Computational notebook: a helical minibinder against a MEDS domain-containing protein from Solirubrobacter

Target, MEDS domain-containing protein (possibly one domain of it): MDSALESAFPGAACPHVAVLLPTPAEVAPTLASFYALGAKRNGWLFHRSLAGHADTDRASLTAAGLDVAQLEADGRMVFSEIELTISVEDYVHAWEPEFEAALARGFDAAWWARFPIGPDAEIIERSVDYDRAWDDHFHDRPCVSLCLFIVGDLERDHRAAQLALTHDTVLSG
Starting binder, 83 residues: SDEERKARIEALAEKLLEIVAPSGPEKLIESIKELAELAKKSKESPEIREEAKAVANETVDDAHEAGQGIEAILIIIQINQLV

Predicted structure:
Amino acid sequence: MDSALESAFPGAACPHVAVLLPTPAEVAPTLASFYALGAKRNGWLFHRSLAGHADTDRASLTAAGLDVAQLEADGRMVFSEIELTISVEDYVHAWEPEFEAALARGFDAAWWARFPIGPDAEIIERSVDYDRAWDDHFHDRPCVSLCLFIVGDLERDHRAAQLALTHDTVLSG
Amino acid sequence: SDEERKARIEALAEKLLEIVAPSGPEKLIESIKELAELAKKSKESPEIREEAKAVANETVDDAHEAGQGIEAILIIIQINQLV
């Protein structure tokens, strides 16, 4: 996974990458590798959590080997919670002032990821709209994006597979 | 190289047809063949590339309607990566 991630993110490019994971157990290690790479490359790290889950996500990433406490203390990593009822416009724009402030501080790019696509059909449906709008807004901005899919969810709801097709690179983990 | 890319597209399409053809509807078989041809030509123009991506999306729909499982879906994704 680490060398595949490095190949997918070759430096100055700001790609939108999908990773297909065999099970949910791979989520935290994959995210930890992604954020560790971002930190190495002078990235500002942004993690989007479901409402009420930011502390769980911090704990999961810490257990996977990411020094979350230090990254947050240094102002290099931020966790942001959302409700699934958030509008597409708010989903895209709510963090934009913070993103601009991070660039002004000298970070080379934002390294953005979120909770996985699925398994709920409503999450998949909302994610199609969220991800399309996100890409439209950020594709030519210094923003590196990672979307995670669990393989079983692609089989259960083919719209997850169609969403994966829209990414610049699709990795198998 | 472009030759290696085209050969890989052909191999993936052959594998996908082996999975679906025993009972697959003609629409799905035709969609796979169209995807393979467009994917091989995708470097010739942006218009062909966009058409290949549209057909890949349609091929996922067709595979789903035909009751195909994850193995077929993953091969379609792999072909799309070579577009």

Every structure and every outcome below was computed by a model; nothing here was measured, and whether any of these designs binds in reality is unknown.

The site on the target was a helical stretch from V151 to T166, the loop residues H167 and D168, and the strand residues T169 and V170, with L20 nearby. It mixed greasy side chains (V151, L154, L165, V170) with polar or charged ones (E155, H158, Q162, D168). The binder met it with two helices. On helix 3, N57, V60, D61 and H64 faced Q162 and H158. On helix 4, I70 lay against V151, L154 and E155, while I77, N80 and Q81 covered L165, T169 and V170. Each candidate carried two mutations, made on the parent sequence, meaning the best design so far.

1. The first candidate combined D61T and H64N on helix 3. In the parent sequence, D61 hydrogen-bonded to the target's H158 and Q162, and H64 rested against H158. Computed binding went down, and the parent sequence stayed as it was. T61 kept only the bond to Q162, while N64 gained one to H158. With one bond lost and one gained, the contacts do not explain the drop.

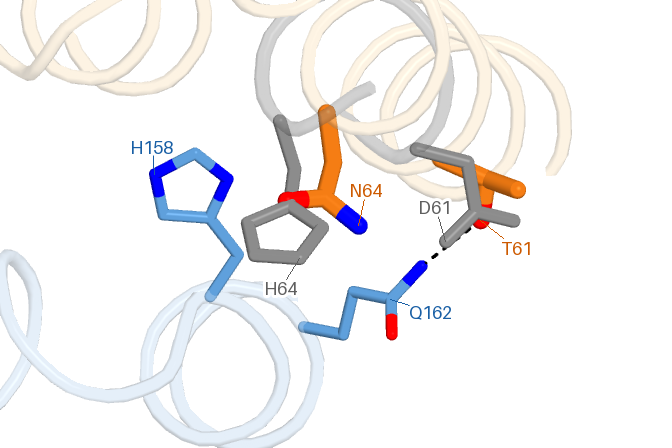
Close-up of D61T and H64N, with the old side chains gray, the new ones orange, and the target's H158 and Q162 blue. Only one of the repeated predictions is pictured each time, with dashes for its possible hydrogen bonds; only those that persist from model to model count as bonds in the text.

2. Next came I73L and Q81S, both on helix 4. I73 sat at the edge of the interface near A161; Q81 lay against T169 and V170, and its side chain hydrogen-bonded to the backbone of V170. The pair was a poorer predicted binder and was not kept. L73 now reached H158, but S81 only grazed V170. Serine is probably too short to replace what glutamine did there.

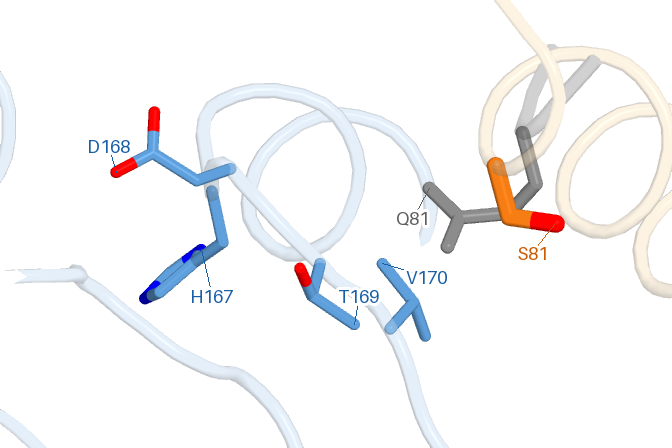
Close-up of Q81S beside the target's H167, D168, T169 and V170.

3. This candidate paired A56L on helix 3 with N80Q on helix 4. A56 was only lightly in touch with L165, whereas N80 lay against L165 and hydrogen-bonded to its backbone. The calculation strongly disfavored the pair, and the parent sequence was retained. The model could not place this binder with confidence, so there were no new contacts to read. Both new side chains are larger, and crowding near L165 is one possible cause.

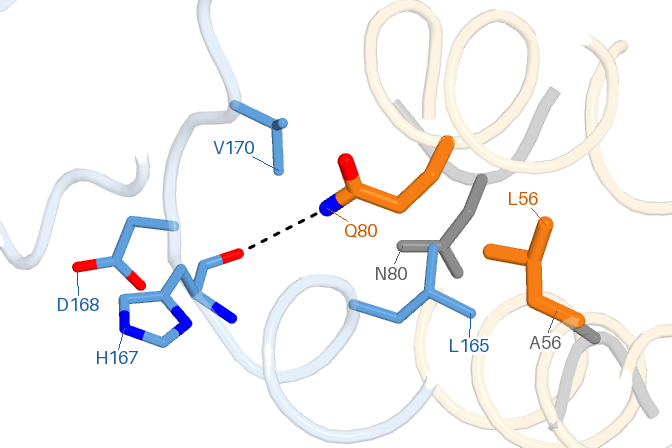
Close-up of A56L and N80Q near the target's L165, H167, D168 and V170.

4. N80W and Q81L changed two neighbors on helix 4. As before, N80 held L165 and its backbone, and Q81 held T169 and V170. Computed binding fell steeply, so neither mutation was carried forward. Again the binder had no reliable placement. Tryptophan is much bulkier than asparagine, and leucine cannot make glutamine's hydrogen bond; either change, or both, could be to blame.

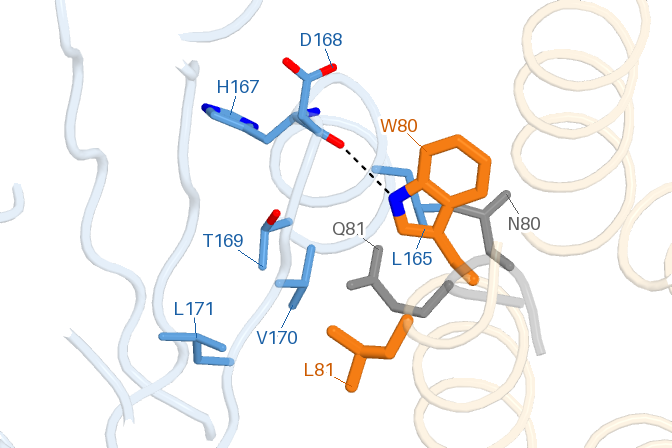
Close-up of N80W and Q81L near the target's L165, H167, D168, T169, V170 and L171.

5. V60M on helix 3 was tried with I76V on helix 4. V60 sat against H158 and Q162, and I76 brushed L165. The modelled interaction became far weaker, and the parent sequence was unchanged. M60 kept Q162 and picked up A161 and L165 but let go of H158; V76 still brushed L165, and I70 lost L154. These modest shifts do not account for so large a fall.

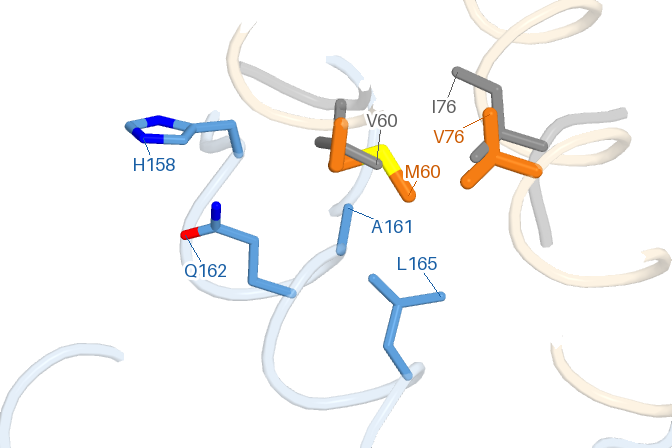
Close-up of V60M and I76V near the target's H158, A161, Q162 and L165.

6. H64S and N80I replaced a histidine that leaned on H158 and an asparagine that both touched L165 and hydrogen-bonded to its backbone. Predicted binding was essentially level, and the parent sequence was kept. S64 hydrogen-bonded to H158, and I80 stayed against L165 without the bond. R49 and K53 gained hydrogen bonds to the backbones of D168 and H167, while I70 lost V151 and I77 lost V170. Gains and losses may simply have offset each other.

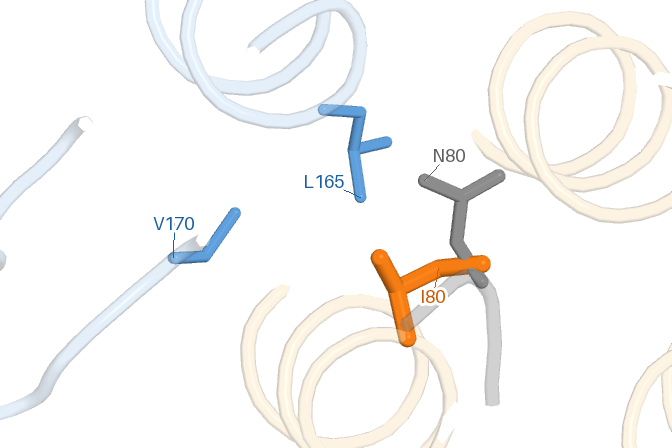
Close-up of N80I beside the target's L165 and V170.

7. G69N, in the loop before helix 4, was joined by L74F on that helix. G69 came just within reach of E155, and L74 just within reach of L20. The calculation disfavored the pair, which was dropped. N69 had no steady contact, while F74 pressed on L20 and V151. More contact did not bring better predicted binding, and the contacts do not show why.

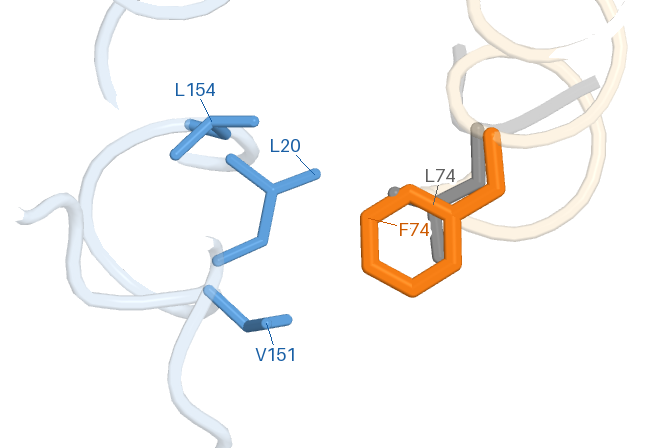
Close-up of L74F near the target's L20, V151 and L154.

8. N57Q and D61P both altered helix 3. N57 lay against Q162, with its backbone hydrogen-bonded to that residue; D61 hydrogen-bonded to H158 and Q162. This was a better predicted binder, and both mutations entered the parent sequence. Q57 kept the backbone bond, added a side-chain bond to the backbone of Q162, and reached L165. P61 lost D61's hydrogen bonds but still touched both residues, and the backbone of I70 now bonded to E155. Glutamine's longer amide side chain is a plausible source of the gain, though the two mutations were not separated.

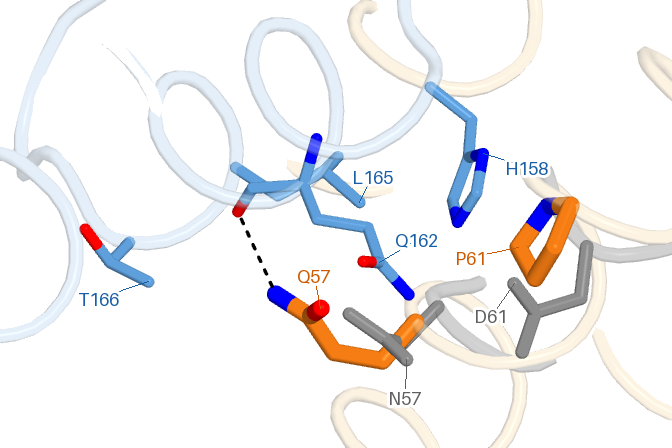
Close-up of N57Q and D61P near the target's H158, Q162, L165 and T166.

9. I70F and I77F put two aromatic rings on helix 4. I70 touched V151, L154 and E155 and held E155 through its backbone; I77 sat against L165 and V170. Computed binding dropped sharply, and the parent sequence stood. No trustworthy placement emerged. The likely trouble is bulk, since phenylalanine is larger than isoleucine.

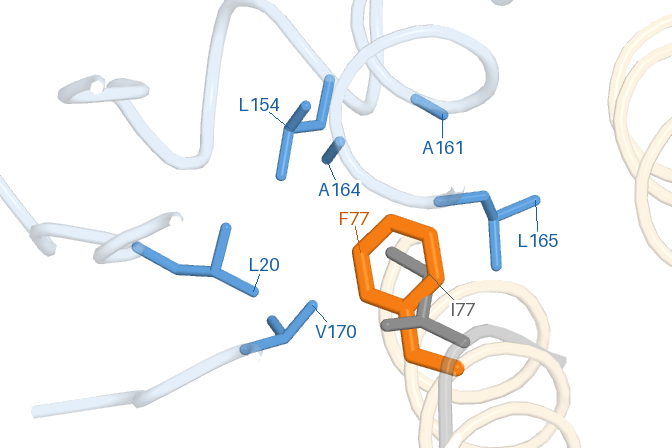
Close-up of I77F near the target's L20, L154, A161, A164, L165 and V170.

10. Q57M was combined with V60G. Q57 contributed its two hydrogen bonds to Q162 and its contact with L165; V60 lay against H158, Q162 and L165. The result was a much poorer predicted binder, and neither mutation was adopted. The model found no dependable pose. Methionine lacks glutamine's amide and glycine has no side chain to fill the space, so both positions probably gave something up.

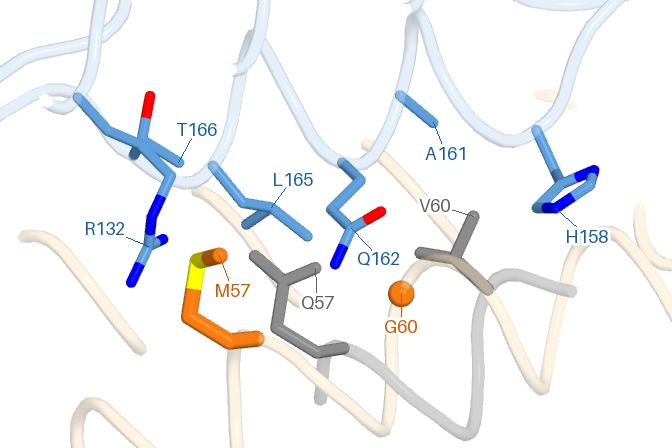
Close-up of Q57M and V60G near the target's R132, H158, A161, Q162, L165 and T166.

11. V60N and I70Y touched both helices. V60 still covered H158, Q162 and L165, and I70 still covered V151, L154 and E155 with its backbone bond to E155. The pair was heavily disfavored by the calculation, leaving the parent sequence in place. Once more the binder could not be positioned confidently. Asparagine is more polar than valine and tyrosine bulkier than isoleucine, and either could have unsettled the fit.

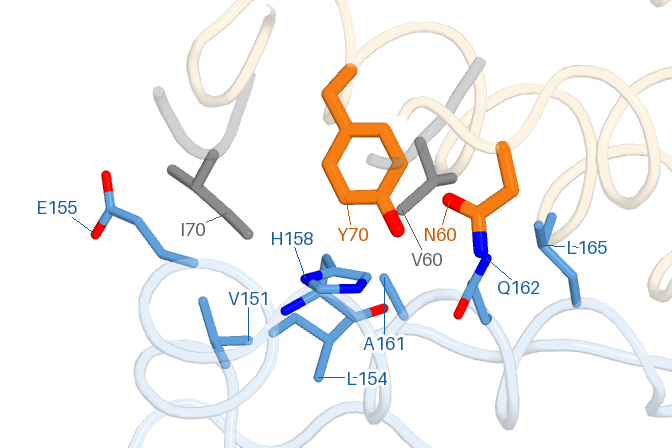
V60N and I70Y laid onto the earlier design's pose, near the target's V151, L154, E155, H158, A161, Q162 and L165.

12. Q57D and P61D placed two acids on helix 3. Q57 held Q162 by backbone and side chain and reached L165; P61 rested on H158 and Q162. The modelled interaction weakened greatly, so Q57 and P61 remained. D57 kept the backbone bond but lost the side-chain bond and L165. D61 hydrogen-bonded to H158 and Q162, yet I70 lost its bond to E155. The shorter, charged side chain at 57 probably suits this spot less well than glutamine.

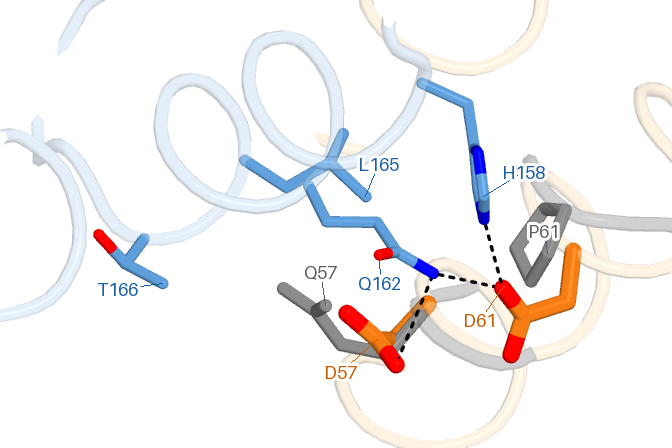
Close-up of Q57D and P61D near the target's H158, Q162, L165 and T166.

13. I70L and Q78E were both on helix 4. I70 touched V151, L154 and E155, with its backbone bonded to E155; Q78 had no steady contact with the target. Computed binding went up, and both mutations joined the parent sequence. L70 kept V151, E155 and the backbone bond but gave up L154, and E78 remained out of contact. The contacts do not explain the improvement.

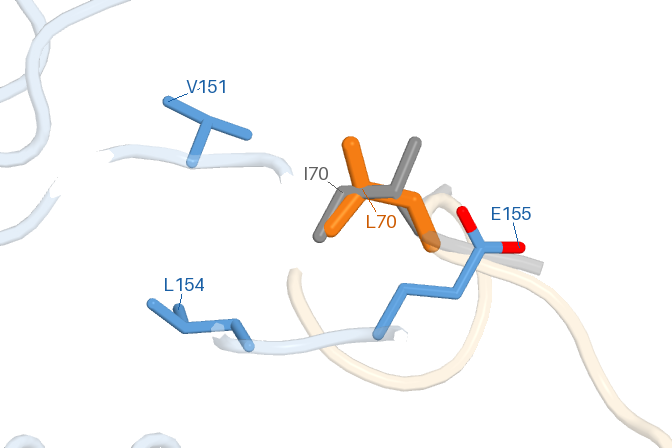
Close-up of I70L near the target's V151, L154 and E155.

14. L35F on helix 2 and D62Y on helix 3 changed residues that had no steady contact with the target. The calculation favored the pair, and F35 and Y62 were carried forward. Neither new side chain touched the target. Instead, R49 and K53 formed salt bridges with D168, while P61 lost Q162. Attraction between opposite charges may explain the gain, but how these distant mutations led to it is not shown.

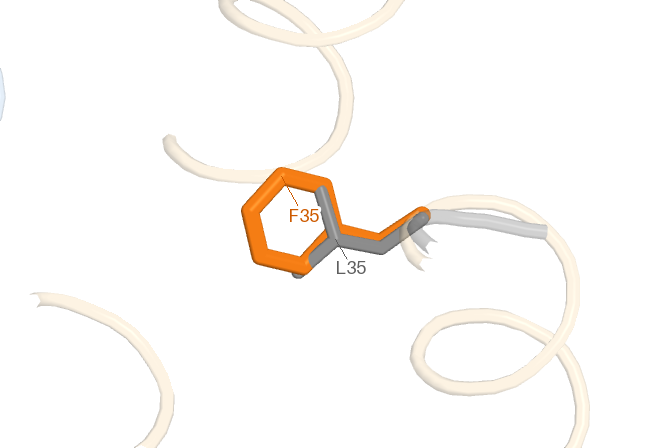
Close-up of L35F, with no target residue close enough to be drawn.

15. H64Y and L70F introduced two aromatics. H64 leaned on H158; L70 touched V151 and E155 and kept its backbone bond to E155. This was a far poorer predicted binder, and the parent sequence did not change. Y64 hydrogen-bonded to the backbone of L154 and touched L154, D157, H158 and A161, and F70 regained L154 but lost the backbone bond. Both salt bridges to D168 disappeared, as did V60's contact with A161. The larger rings may have shifted the binder away from those contacts.

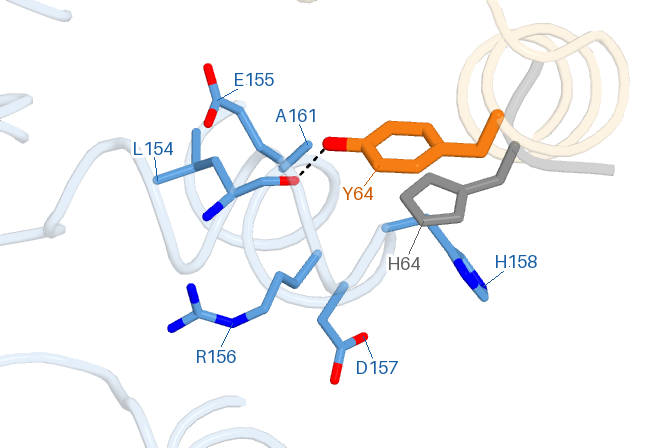
Close-up of H64Y near the target's L154, E155, R156, D157, H158 and A161.

16. A56T was tried with L70I. A56 only skimmed L165, and L70 held V151 and E155 as before. Computed binding fell by a wide margin, and the parent sequence was kept. T56 now pressed on L165, I70 regained L154 and kept its backbone bond, and H64 bonded to the backbone of R156. Even so, both salt bridges to D168 were lost, along with V60's contact with A161. Losing those charge pairs is a likely part of the cost.

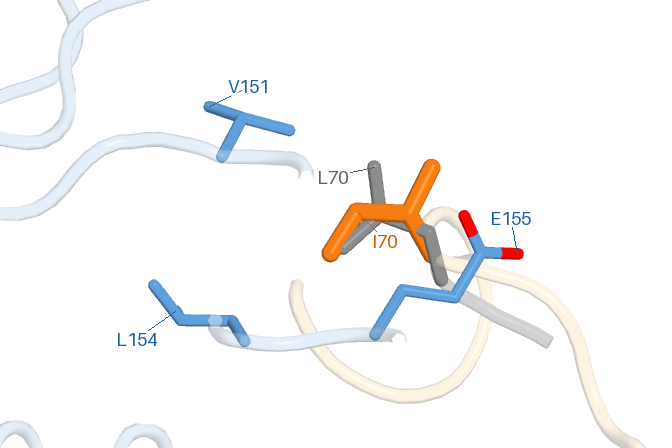
Close-up of L70I near the target's V151, L154 and E155.

The best predicted binder overall was therefore the parent sequence set by candidate 14, with L35F, N57Q, D61P, D62Y, I70L and Q78E. It ranked far better than the starting design, and its interface was modelled with confidence.

Final design: SDEERKARIEALAEKLLEIVAPSGPEKLIESIKEFAELAKKSKESPEIREEAKAVAQETVPYAHEAGQGLEAILIIIEINQLV

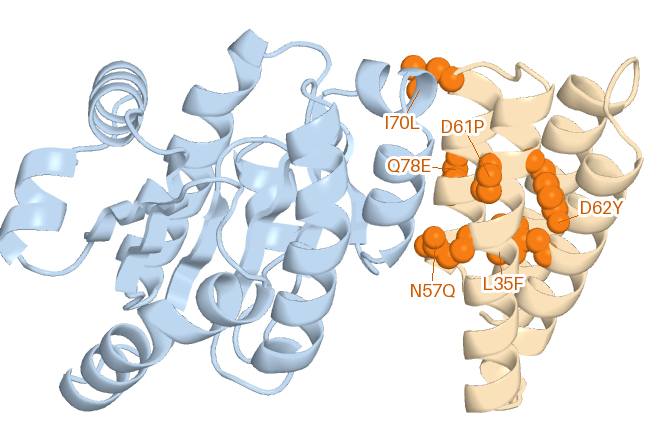
The whole final complex, target pale blue and binder pale orange, with the side chains that differ from the start as orange spheres.

What this target wants from a binder, as far as the predictions go, is two helices with different jobs. On helix 3, they favor glutamine at 57, where the side chain can hydrogen-bond to the backbone of Q162; methionine and aspartate there came with large drops, each alongside a second mutation. Valine at 60 looks worth keeping, since methionine, glycine and asparagine all appeared in strongly disfavored pairs. Proline at 61 belongs to the best design, though its own share is unproven. Position 64 seems to accept histidine or serine, while tyrosine is a risk. Small alanine at 56 looks safer than leucine or threonine. Positive charges at 49 and 53 suit the target's D168.

On helix 4, the predictions favor an aliphatic residue at 70. Leucine is the present choice, and phenylalanine and tyrosine are best avoided; isoleucine served earlier but fared badly when it returned together with A56T. Isoleucine at 77 covers L165 and V170, and phenylalanine there failed only in company with I70F. At 80, asparagine works and isoleucine was tolerated, so the hydrogen bond to L165 may not be essential, but tryptophan looks too large. Glutamine at 81 is favored for its reach and its bond to the backbone of V170.

Two cautions remain. Extra contacts did not reliably improve predicted binding, and residues far from the target could still matter. Because mutations always came in pairs, these preferences are leads to test one at a time.